The site on this target asks a binder to do two jobs at once. Part of it is a nonpolar patch of proline, valine, isoleucine and tyrosine, which rewards snug, greasy side chains. Beside it lies a polar stretch with an exposed acid, a separate basic residue and open backbone groups, which rewards hydrogen bonds and well-placed charge.

The target is the N-terminal phage integrase SAM-like domain-containing protein from Bacillota, and the binder is a nanobody. Structures and outcomes alike are computed, not measured: each effect is read by comparing the interface scores that a structure prediction model gives to two designs. Whether any of these designs really binds is unknown.

Target sequence: MRDFLKIFVNLYGTSKWSPSTFSSKVSSIENYINPIIGDWKLNEITTKGLSKYYNDLLSVPEVPRSNRKATGRCVQPANIKKIHDIIRCALNQAIRWE

Starting nanobody: EVQLVESGGGLVQAGGFLRLSCELRGSTVSKYSVAWFRQAPGKEREFVAGMRKIIIYDEFVKGRFTISRDNAKSTVYLQMSSLKPEDTAIYFCARAEPGRSLRNEEEYDYWGRGTQVTVSS

Predicted starting complex, target first:
Amino acid sequence: MRDFLKIFVNLYGTSKWSPSTFSSKVSSIENYINPIIGDWKLNEITTKGLSKYYNDLLSVPEVPRSNRKATGRCVQPANIKKIHDIIRCALNQAIRWE
Amino acid sequence: EVQLVESGGGLVQAGGFLRLSCELRGSTVSKYSVAWFRQAPGKEREFVAGMRKIIIYDEFVKGRFTISRDNAKSTVYLQMSSLKPEDTAIYFCARAEPGRSLRNEEEYDYWGRGTQVTVSS
């Protein structure tokens, strides 16, 4: 997962995303995706496994924005949807490139 | 040159608490991934808790253990409460570069020697 996301960001992201969108998605990958599922093998990723990962995120304290203090609030459903959209787009692109 | 030194282990009765410390000598702690693992006799080493920007716990210890850090002291802590005999193990701290999986022991570069925790019934 982590190695593919690096390729995805460098090829797809640089051509498709504005600078602000690029920075936001890279931050989500570094903060929430790679530390938890970055070592997952692409051919072993399942819908059930991803659903568990998204549910587990609800118990993870959110990372504060760079100019804000930690609130102790957990990752919100809206942030999980953004994370899901990144993963879905990356996995769809993996199919097209393979 | 990087050394991780655990301390704070010992013998405690079930229901008790301990605080483990891990000093990172020759390294800062703030930018790295850090974790606690444990190994009971005759068993494989298992993940306990890990952090960088997020914190994750193994399900068995969630709600009982708290990982934290003090950047000024280059120290990582594991606060353990409601201890059970099943928590008896050698506890290791570890450090990895940012962006690695917190649960995967193979992704950690530096390890301490471990500190023994024994929980008696």

Binder numbering runs sequentially along the chain shown, not by an antibody scheme. On the target, the nonpolar patch comprises Tyr32, Pro35, Ile36, Val60, Pro61 and Val63; the acid is Asp39 and the base is Arg2. In the starting model, the binder's CDR2 covers the patch, mainly through Ile54, while CDR3 handles the polar side: Ser101 and Asn104 hydrogen-bond to Asp39, Leu102 pairs backbone to backbone with Pro35, and Glu107 forms a salt bridge with Arg2. This nanobody is the first template.

## Ile54→Leu/Ile55→Met/Arg100→Tyr

Flagging Ile54→Leu/Ile55→Met/Arg100→Tyr: probably much looser than the template, which stays as it is. In the template, Ile54 rests against Tyr32, Pro35, Ile36 and Val60 of the target, Ile55 grazes Val60 and Pro61, and Arg100 lies at the edge of Arg2, Asn34 and Pro35. The mutant's placement is too uncertain to read new contacts. Leu and Met are still nonpolar, so the old contacts don't show which substitution does the harm.

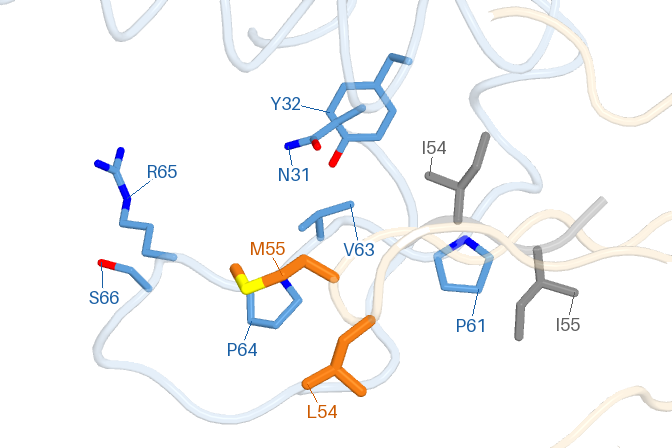
Ile54→Leu and Ile55→Met in CDR2, laid onto the template's pose, with the old side chains in gray, the new ones in orange and target residues including Tyr32, Pro61 and Val63 in blue. Only one of the repeated predictions is pictured each time, with dashes for its possible hydrogen bonds; the description keeps to bonds found in a majority of the models.

## Ile54→His/Leu102→Phe/Glu107→Asp

Ile54→His/Leu102→Phe/Glu107→Asp likely disfavors complex formation, and strongly; the template is kept. Ile54 fills the nonpolar patch, Leu102 lies on Pro35 and pairs with its backbone, and Glu107 holds Arg2 by charge. None of these contacts can be traced in the mutant, because the model doesn't settle on a pose. One plausible factor is that His is more polar than Ile and suits a greasy patch less well, though the three changes come together.

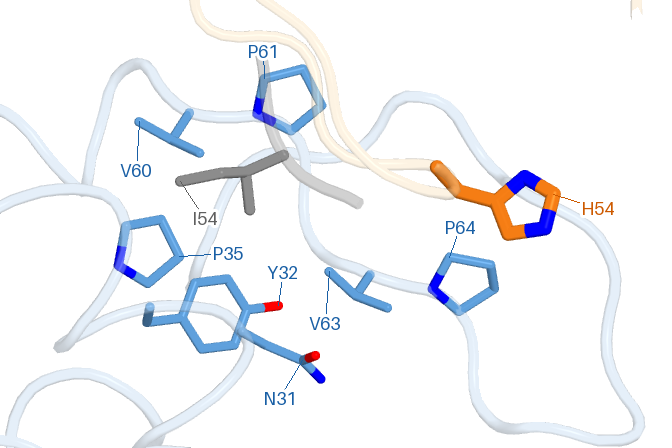
Ile54→His laid onto the template's pose, near Tyr32, Pro35, Val60 and Val63 of the target.

## Asp58→Glu/Glu107→Asp

Binding strength for the Asp58→Glu/Glu107→Asp variant seems much lower than for the template, which carries on unchanged. Asp58, in CDR2, has no lasting contact with the target, while Glu107 in CDR3 makes the salt bridge with Arg2. Both substitutions keep the negative charge and change only side-chain length. The shorter Asp107 may reach Arg2 less well, but the mutant's pose is too unsure to confirm it, and Asp58→Glu could also contribute.

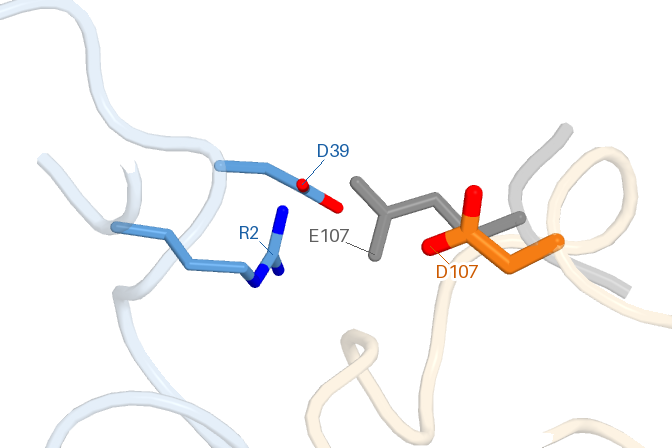
Glu107→Asp in CDR3, opposite Arg2 and Asp39 of the target.

## Ser33→Thr/Ile56→Leu

Flagging Ser33→Thr/Ile56→Leu: probably tighter than the template, so this mutant becomes the new one. Residue 33, in CDR1, has no steady target contact before or after. Residue 56, in CDR2, packs against the target's Ile36 as Ile and still does as Leu, a swap between nonpolar side chains of equal size. The visible gain is elsewhere: the unchanged Ser101 now hydrogen-bonds through its side chain to the backbone of Asn34 and Asp39. Those added bonds may explain the improvement, but which substitution prompts them is unclear.

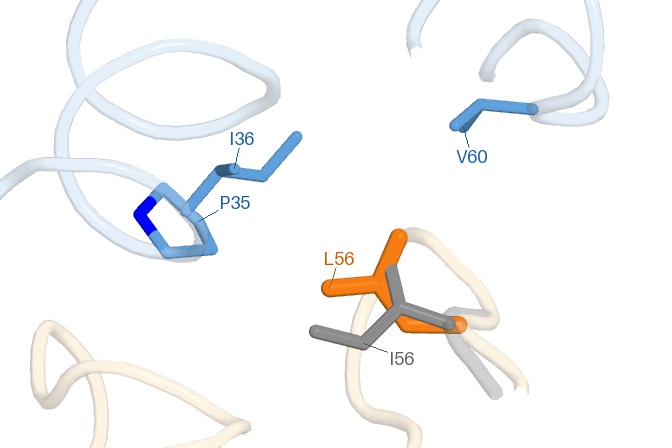
Ile56→Leu in CDR2, beside Pro35, Ile36 and Val60 of the target.

## Ile55→Glu/Glu107→Asp

Ile55→Glu/Glu107→Asp likely disfavors complex formation by a wide margin, and the template stands. Ile55 touches Val60 and Pro61 only lightly, and Glu107 still bridges to Arg2. With the mutant's pose unresolved, no replacement contacts can be named. A charged Glu beside Val60 and Pro61 is probably a poor match for nonpolar neighbors, although the change at 107 accompanies it.

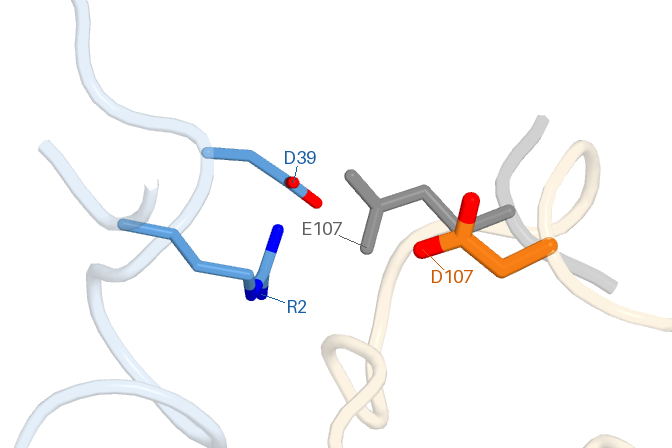
Glu107→Asp in CDR3, with Arg2 and Asp39 of the target.

## Ser101→Gly/Leu102→Lys

Binding strength for the Ser101→Gly/Leu102→Lys variant seems far lower than for the template, which remains in place. These CDR3 neighbors sit at the center of the polar side. Ser101 hydrogen-bonds to the backbone of Asn34 and Asp39 and to the Asp39 side chain; Leu102 packs on Pro35 and pairs with its backbone. The model can't place the mutant reliably. Gly has no side chain with which to make the serine's bonds, which probably hurts, but the effect of Lys102 isn't separated from it.

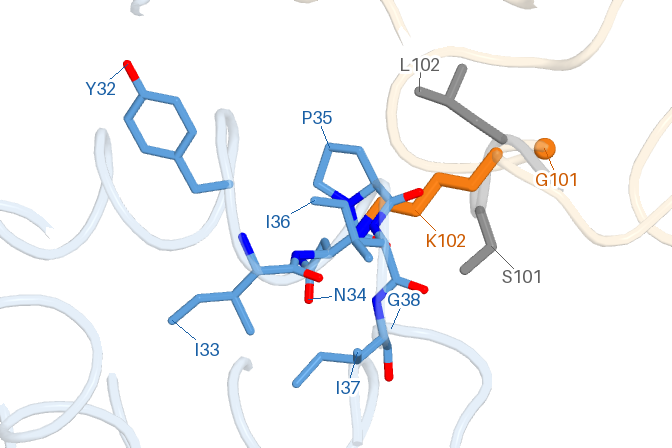
Ser101→Gly and Leu102→Lys laid onto the template's pose, along Asn34, Pro35, Ile36 and Gly38 of the target.

## Lys53→Arg/Ile54→Leu/Glu107→Arg

Flagging Lys53→Arg/Ile54→Leu/Glu107→Arg: probably tighter than the template, and all three substitutions are carried forward. Lys53 only packs on Val63; Arg53 keeps that and adds hydrogen bonds to Asn31 and the backbone of Pro64. Leu54 stays in the patch, giving up Pro35 and gaining Val63. At 107 the partner changes: Glu paired with Arg2, whereas Arg pairs with Asp39. There are costs, since Ser101 loses its bonds to Asn34 and Asp39, and Arg100 now crowds the like-charged Arg2. The new contacts of Arg53 and Arg107 plausibly outweigh them.

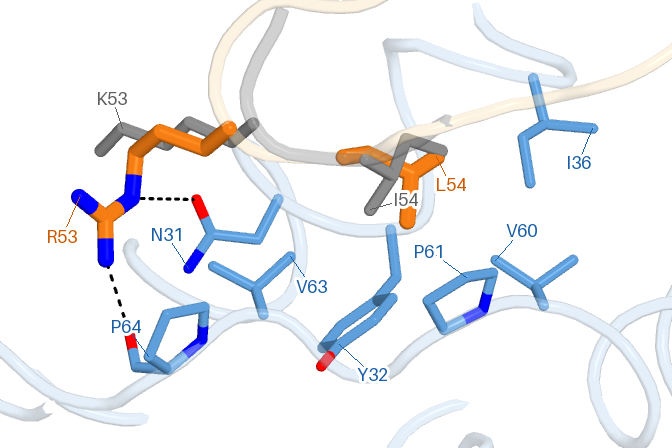
Lys53→Arg and Ile54→Leu in CDR2, near Asn31, Tyr32, Val63 and Pro64 of the target.

## Arg52→Tyr/Leu54→Ile/Arg107→Asp

Arg52→Tyr/Leu54→Ile/Arg107→Asp likely disfavors complex formation, again strongly, so the template is unchanged. Arg52 has no steady contact, Leu54 packs on Tyr32, Ile36, Val60 and Val63, and Arg107 is bridged to Asp39. The mutant has no dependable pose. Asp107 would put a negative charge where the template pairs a positive one with the target's acid, a likely source of trouble, though not an isolated one.

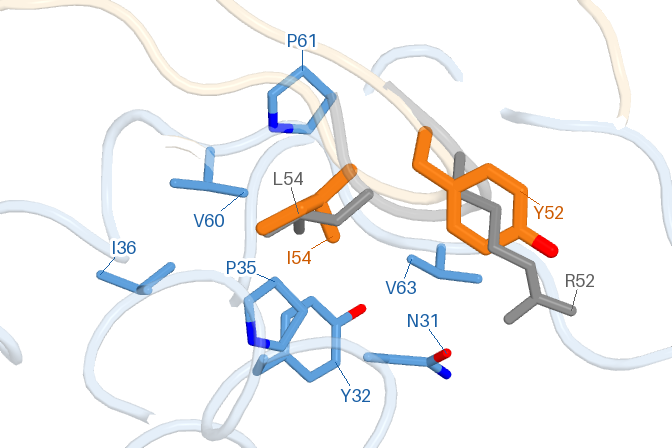
Arg52→Tyr and Leu54→Ile in CDR2, by Tyr32, Ile36, Val60 and Val63 of the target.

## Arg53→Ser/Leu56→Pro

Binding strength for the Arg53→Ser/Leu56→Pro variant seems much lower than for the template, which is retained. Arg53 bonds to Asn31 and the Pro64 backbone and packs on Val63; Leu56 at this stage only brushes Val60. What replaces these contacts can't be told from so uncertain a model. Ser is much shorter than Arg and uncharged, so it probably can't cover the same ground, while the share due to Pro56 is unknown.

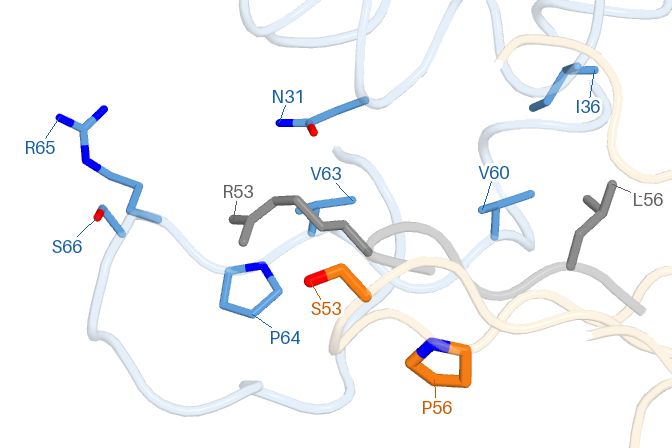
Arg53→Ser and Leu56→Pro laid onto the template's pose, around Asn31, Ile36, Val63 and Pro64 of the target.

## Ser101→Val/Leu102→Ile

Flagging Ser101→Val/Leu102→Ile: probably much looser than the template, which holds. Ser101 now bonds through its side chain to the backbone of Ile36 and through its own backbone to Asp39, while Leu102 keeps its pairing and packing with Pro35. The mutant's interface can't be read with confidence. Val has no hydroxyl, so the side-chain hydrogen bond is necessarily lost, which may account for part of the drop.

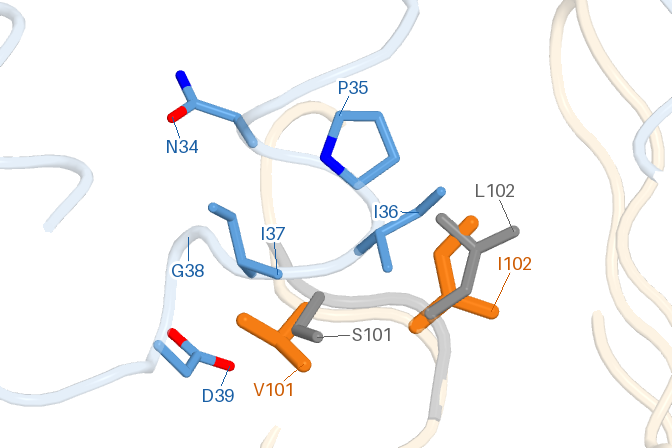
Ser101→Val and Leu102→Ile laid onto the template's pose, against Pro35, Ile36, Gly38 and Asp39 of the target.

## Arg53→Ile/Leu54→Asn

Arg53→Ile/Leu54→Asn likely disfavors complex formation to a large degree, and the template stays. The pair nearly reverses the chemistry of two adjacent CDR2 positions: Arg53 makes polar contacts with Asn31 and Pro64, and Leu54 sits in the nonpolar patch. The model finds no trustworthy arrangement for the swap. Ile can't form the arginine's side-chain hydrogen bonds, and Asn is polar where the patch is greasy, so a mismatch seems likely.

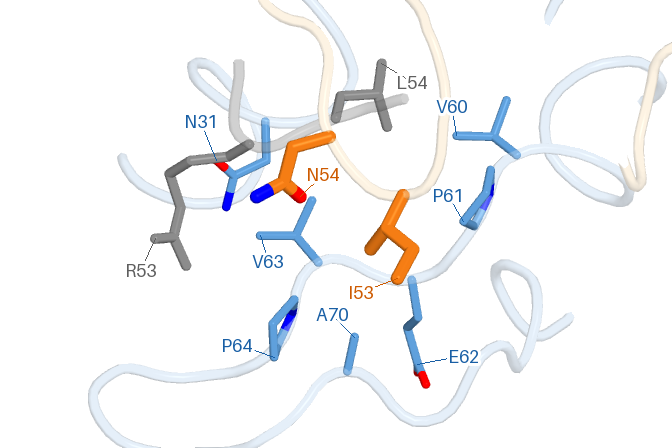
Arg53→Ile and Leu54→Asn in CDR2, near Asn31, Val60, Val63 and Pro64 of the target.

## Arg100→Tyr/Leu102→Tyr

Binding strength for the Arg100→Tyr/Leu102→Tyr variant seems higher than for the template, and the mutant takes its place. Arg100 packs on Arg2 despite the matching charge; Tyr100 packs on both Arg2 and Asp39. Tyr102 keeps leucine's backbone pairing and packing with Pro35. Elsewhere, Leu54 regains Pro35, and the Ser101 side chain bonds to the backbone of Gly38 and Asp39. Removing the repulsion between two arginines probably helps, though the two tyrosines aren't tested apart.

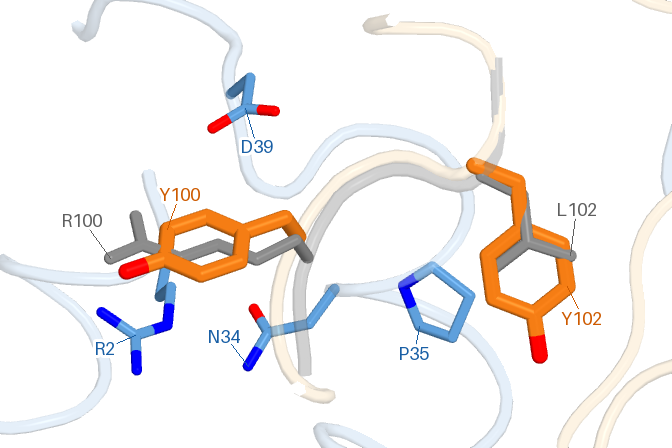
Arg100→Tyr and Leu102→Tyr in CDR3, facing Arg2, Asn34, Pro35 and Asp39 of the target.

## Leu54→Asn/Ser101→Ala

Flagging Leu54→Asn/Ser101→Ala: probably much looser than the template, which is kept. Leu54 now covers Tyr32, Pro35, Ile36, Val60 and Val63. Ser101 is the busiest polar residue, with side-chain bonds to the backbone of Ile36, Gly38 and Asp39, plus backbone bonds to Asn34 and Asp39. No new contacts emerge clearly for the mutant. Ala lacks the hydroxyl and Asn is polar, so each plausibly weakens its own half of the interface.

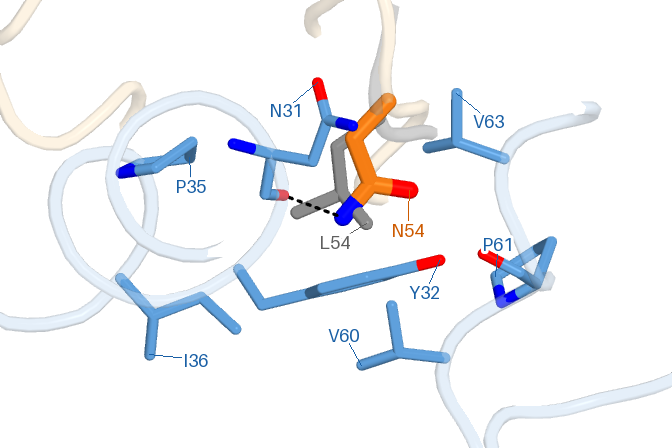
Leu54→Asn in CDR2, amid Tyr32, Pro35, Ile36, Val60 and Val63 of the target.

## Leu54→Glu/Leu56→Tyr/Gly99→Glu

Leu54→Glu/Leu56→Tyr/Gly99→Glu likely disfavors complex formation, with a large predicted loss; the template is unchanged. Leu54 fills the patch, Leu56 packs on Ile36, and Gly99 in CDR3 gives Arg2 a backbone hydrogen bond. The mutant's fit is unresolved. A negative charge at 54 is probably unwelcome among nonpolar residues, but the data can't apportion the loss.

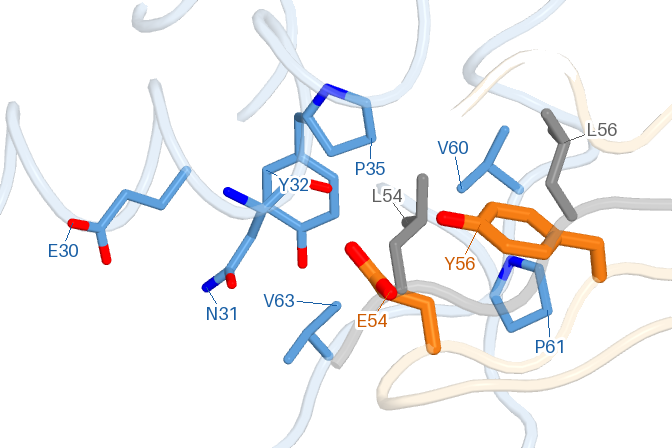
Leu54→Glu and Leu56→Tyr in CDR2, close to Tyr32, Pro35, Val60 and Val63 of the target.

## Leu54→Thr/Ile55→Pro/Arg107→Tyr

Binding strength for the Leu54→Thr/Ile55→Pro/Arg107→Tyr variant seems far lower than for the template, which continues. Leu54 has its broad nonpolar contact, Ile55 a slight one with Val60 and Pro61, and Arg107 its salt bridge with Asp39. With no reliable pose, the mutant's contacts stay unknown. Tyr carries no positive charge, so that salt bridge can't survive, one likely part of the loss.

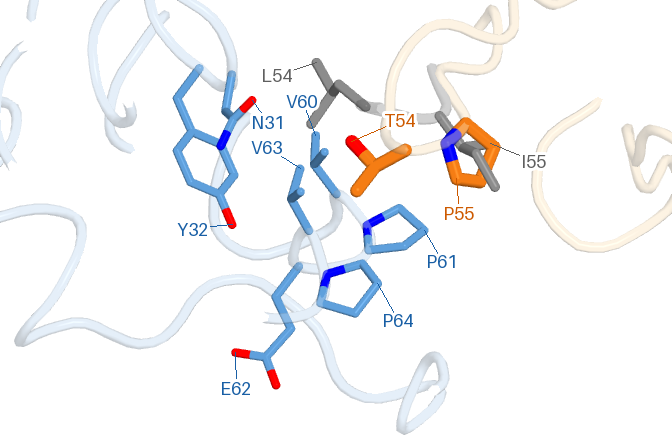
Leu54→Thr and Ile55→Pro laid onto the template's pose, next to Tyr32, Val60, Pro61 and Val63 of the target.

## Leu54→Phe/Arg107→Trp

Flagging Leu54→Phe/Arg107→Trp: probably much looser than the template, which remains. Phe54 would still be nonpolar, but it is bulkier than the Leu that touches five patch residues. Trp107 can't replace arginine's salt bridge with Asp39, which likely matters. The model doesn't show how either aromatic ring settles, so the effect of size at 54 stays open.

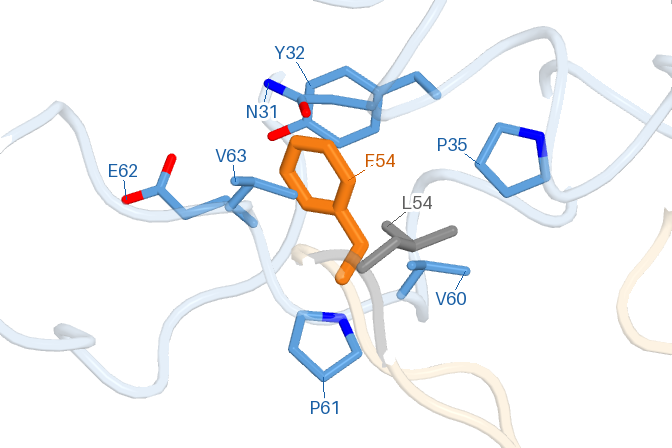
Leu54→Phe laid onto the template's pose, over Tyr32, Pro35, Val60 and Val63 of the target.

## Arg53→Gly/Leu54→Ile

Arg53→Gly/Leu54→Ile likely disfavors complex formation, once more by a wide margin, and the template is retained. Arg53 bonds to Asn31 and packs on Val63; Leu54 spans the patch. The mutant can't be placed securely. Gly has no side chain to take over arginine's contacts, the likelier problem, since Ile and Leu are equally nonpolar.

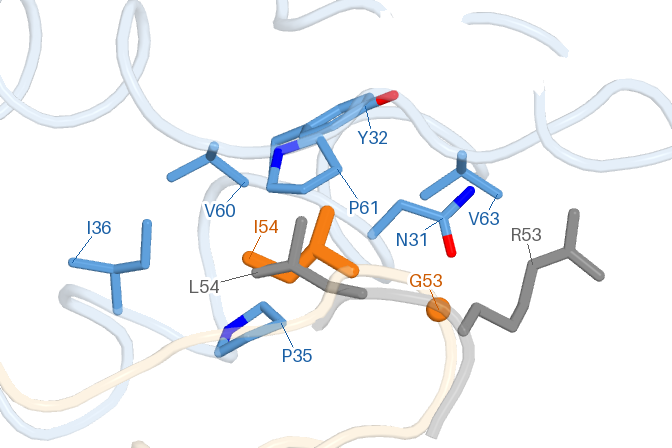
Arg53→Gly and Leu54→Ile in CDR2, beside Asn31, Tyr32, Val60 and Val63 of the target.

## Leu54→Ile/Ile55→Ala/Tyr102→Leu

Binding strength for the Leu54→Ile/Ile55→Ala/Tyr102→Leu variant seems much lower than for the template, which is not replaced. Here the contacts can be compared. Ile54 keeps Tyr32, Pro35, Ile36 and Val60 but loses Val63; Ala55 loses the faint touch on Val60 and Pro61; Leu102 keeps both the packing and the backbone pairing with Pro35. These losses look too small to explain so large a predicted drop.

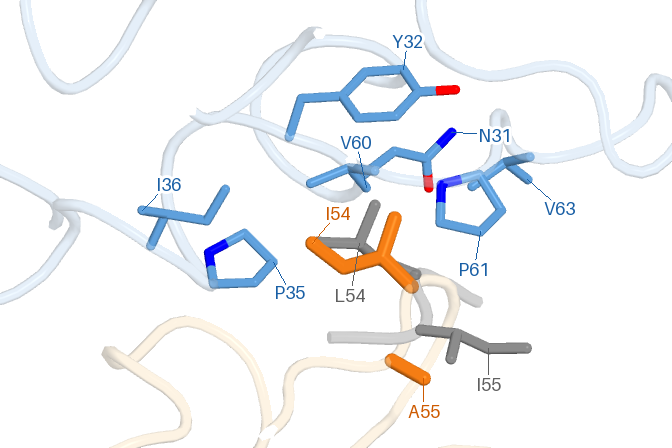
Leu54→Ile and Ile55→Ala in CDR2, around Pro35, Val60, Pro61 and Val63 of the target.

## The resulting design

The best design is the template from Arg100→Tyr/Leu102→Tyr. It combines Ser33→Thr, Lys53→Arg, Ile54→Leu, Ile56→Leu, Arg100→Tyr, Leu102→Tyr and Glu107→Arg, and is predicted to bind much more tightly than the starting nanobody.

Final nanobody: EVQLVESGGGLVQAGGFLRLSCELRGSTVSKYTVAWFRQAPGKEREFVAGMRRLILYDEFVKGRFTISRDNAKSTVYLQMSSLKPEDTAIYFCARAEPGYSYRNEERYDYWGRGTQVTVSS

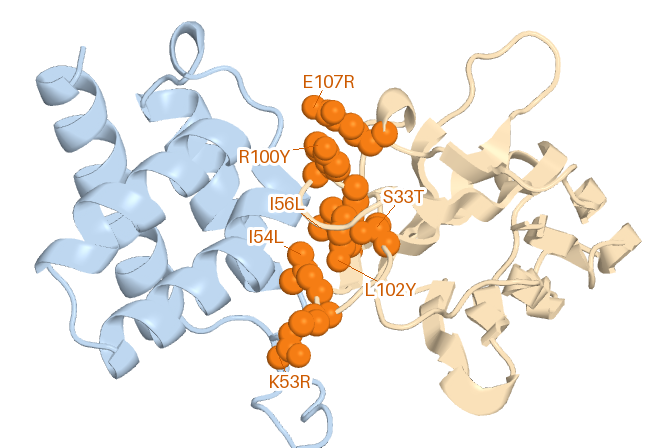
The whole final complex, with the target in pale blue, the binder in pale orange and the side chains that differ from the start as orange spheres.

## What this target wants from a binder

The predictions favor a nonpolar CDR2 residue at 54, against Tyr32, Pro35, Ile36, Val60 and Val63. Leu is in the best design, and every mutant with a polar or charged residue there does much worse. Ile serves in earlier templates, yet each return to it fails alongside other changes, so a preference for Leu is only suggested. At 56, Leu is favored beside Ile36, while Pro and Tyr appear only in poor combinations. Ile55 touches little, but no combination that replaces it does well.

At 53, a long basic side chain is favored: Arg reaches Asn31 and Val63, and Ser, Ile and Gly all appear in much weaker mutants. In CDR3, Ser101 is best left alone, since Gly, Val and Ala all lack its hydroxyl and all coincide with large losses. Tyr102 sits well on Pro35, though leucine makes the same listed contacts. Tyr100 suits the space between Arg2 and Asp39 in the final setting, but an earlier combination containing it fails.

Charge deserves the most care. Arg107 pairs with Asp39, and Asp, Tyr or Trp there accompanies poor results. Near Arg2, the predictions favor avoiding another positive charge. Because nearly every substitution is tested in company, these are leanings to check one position at a time, and then at the bench.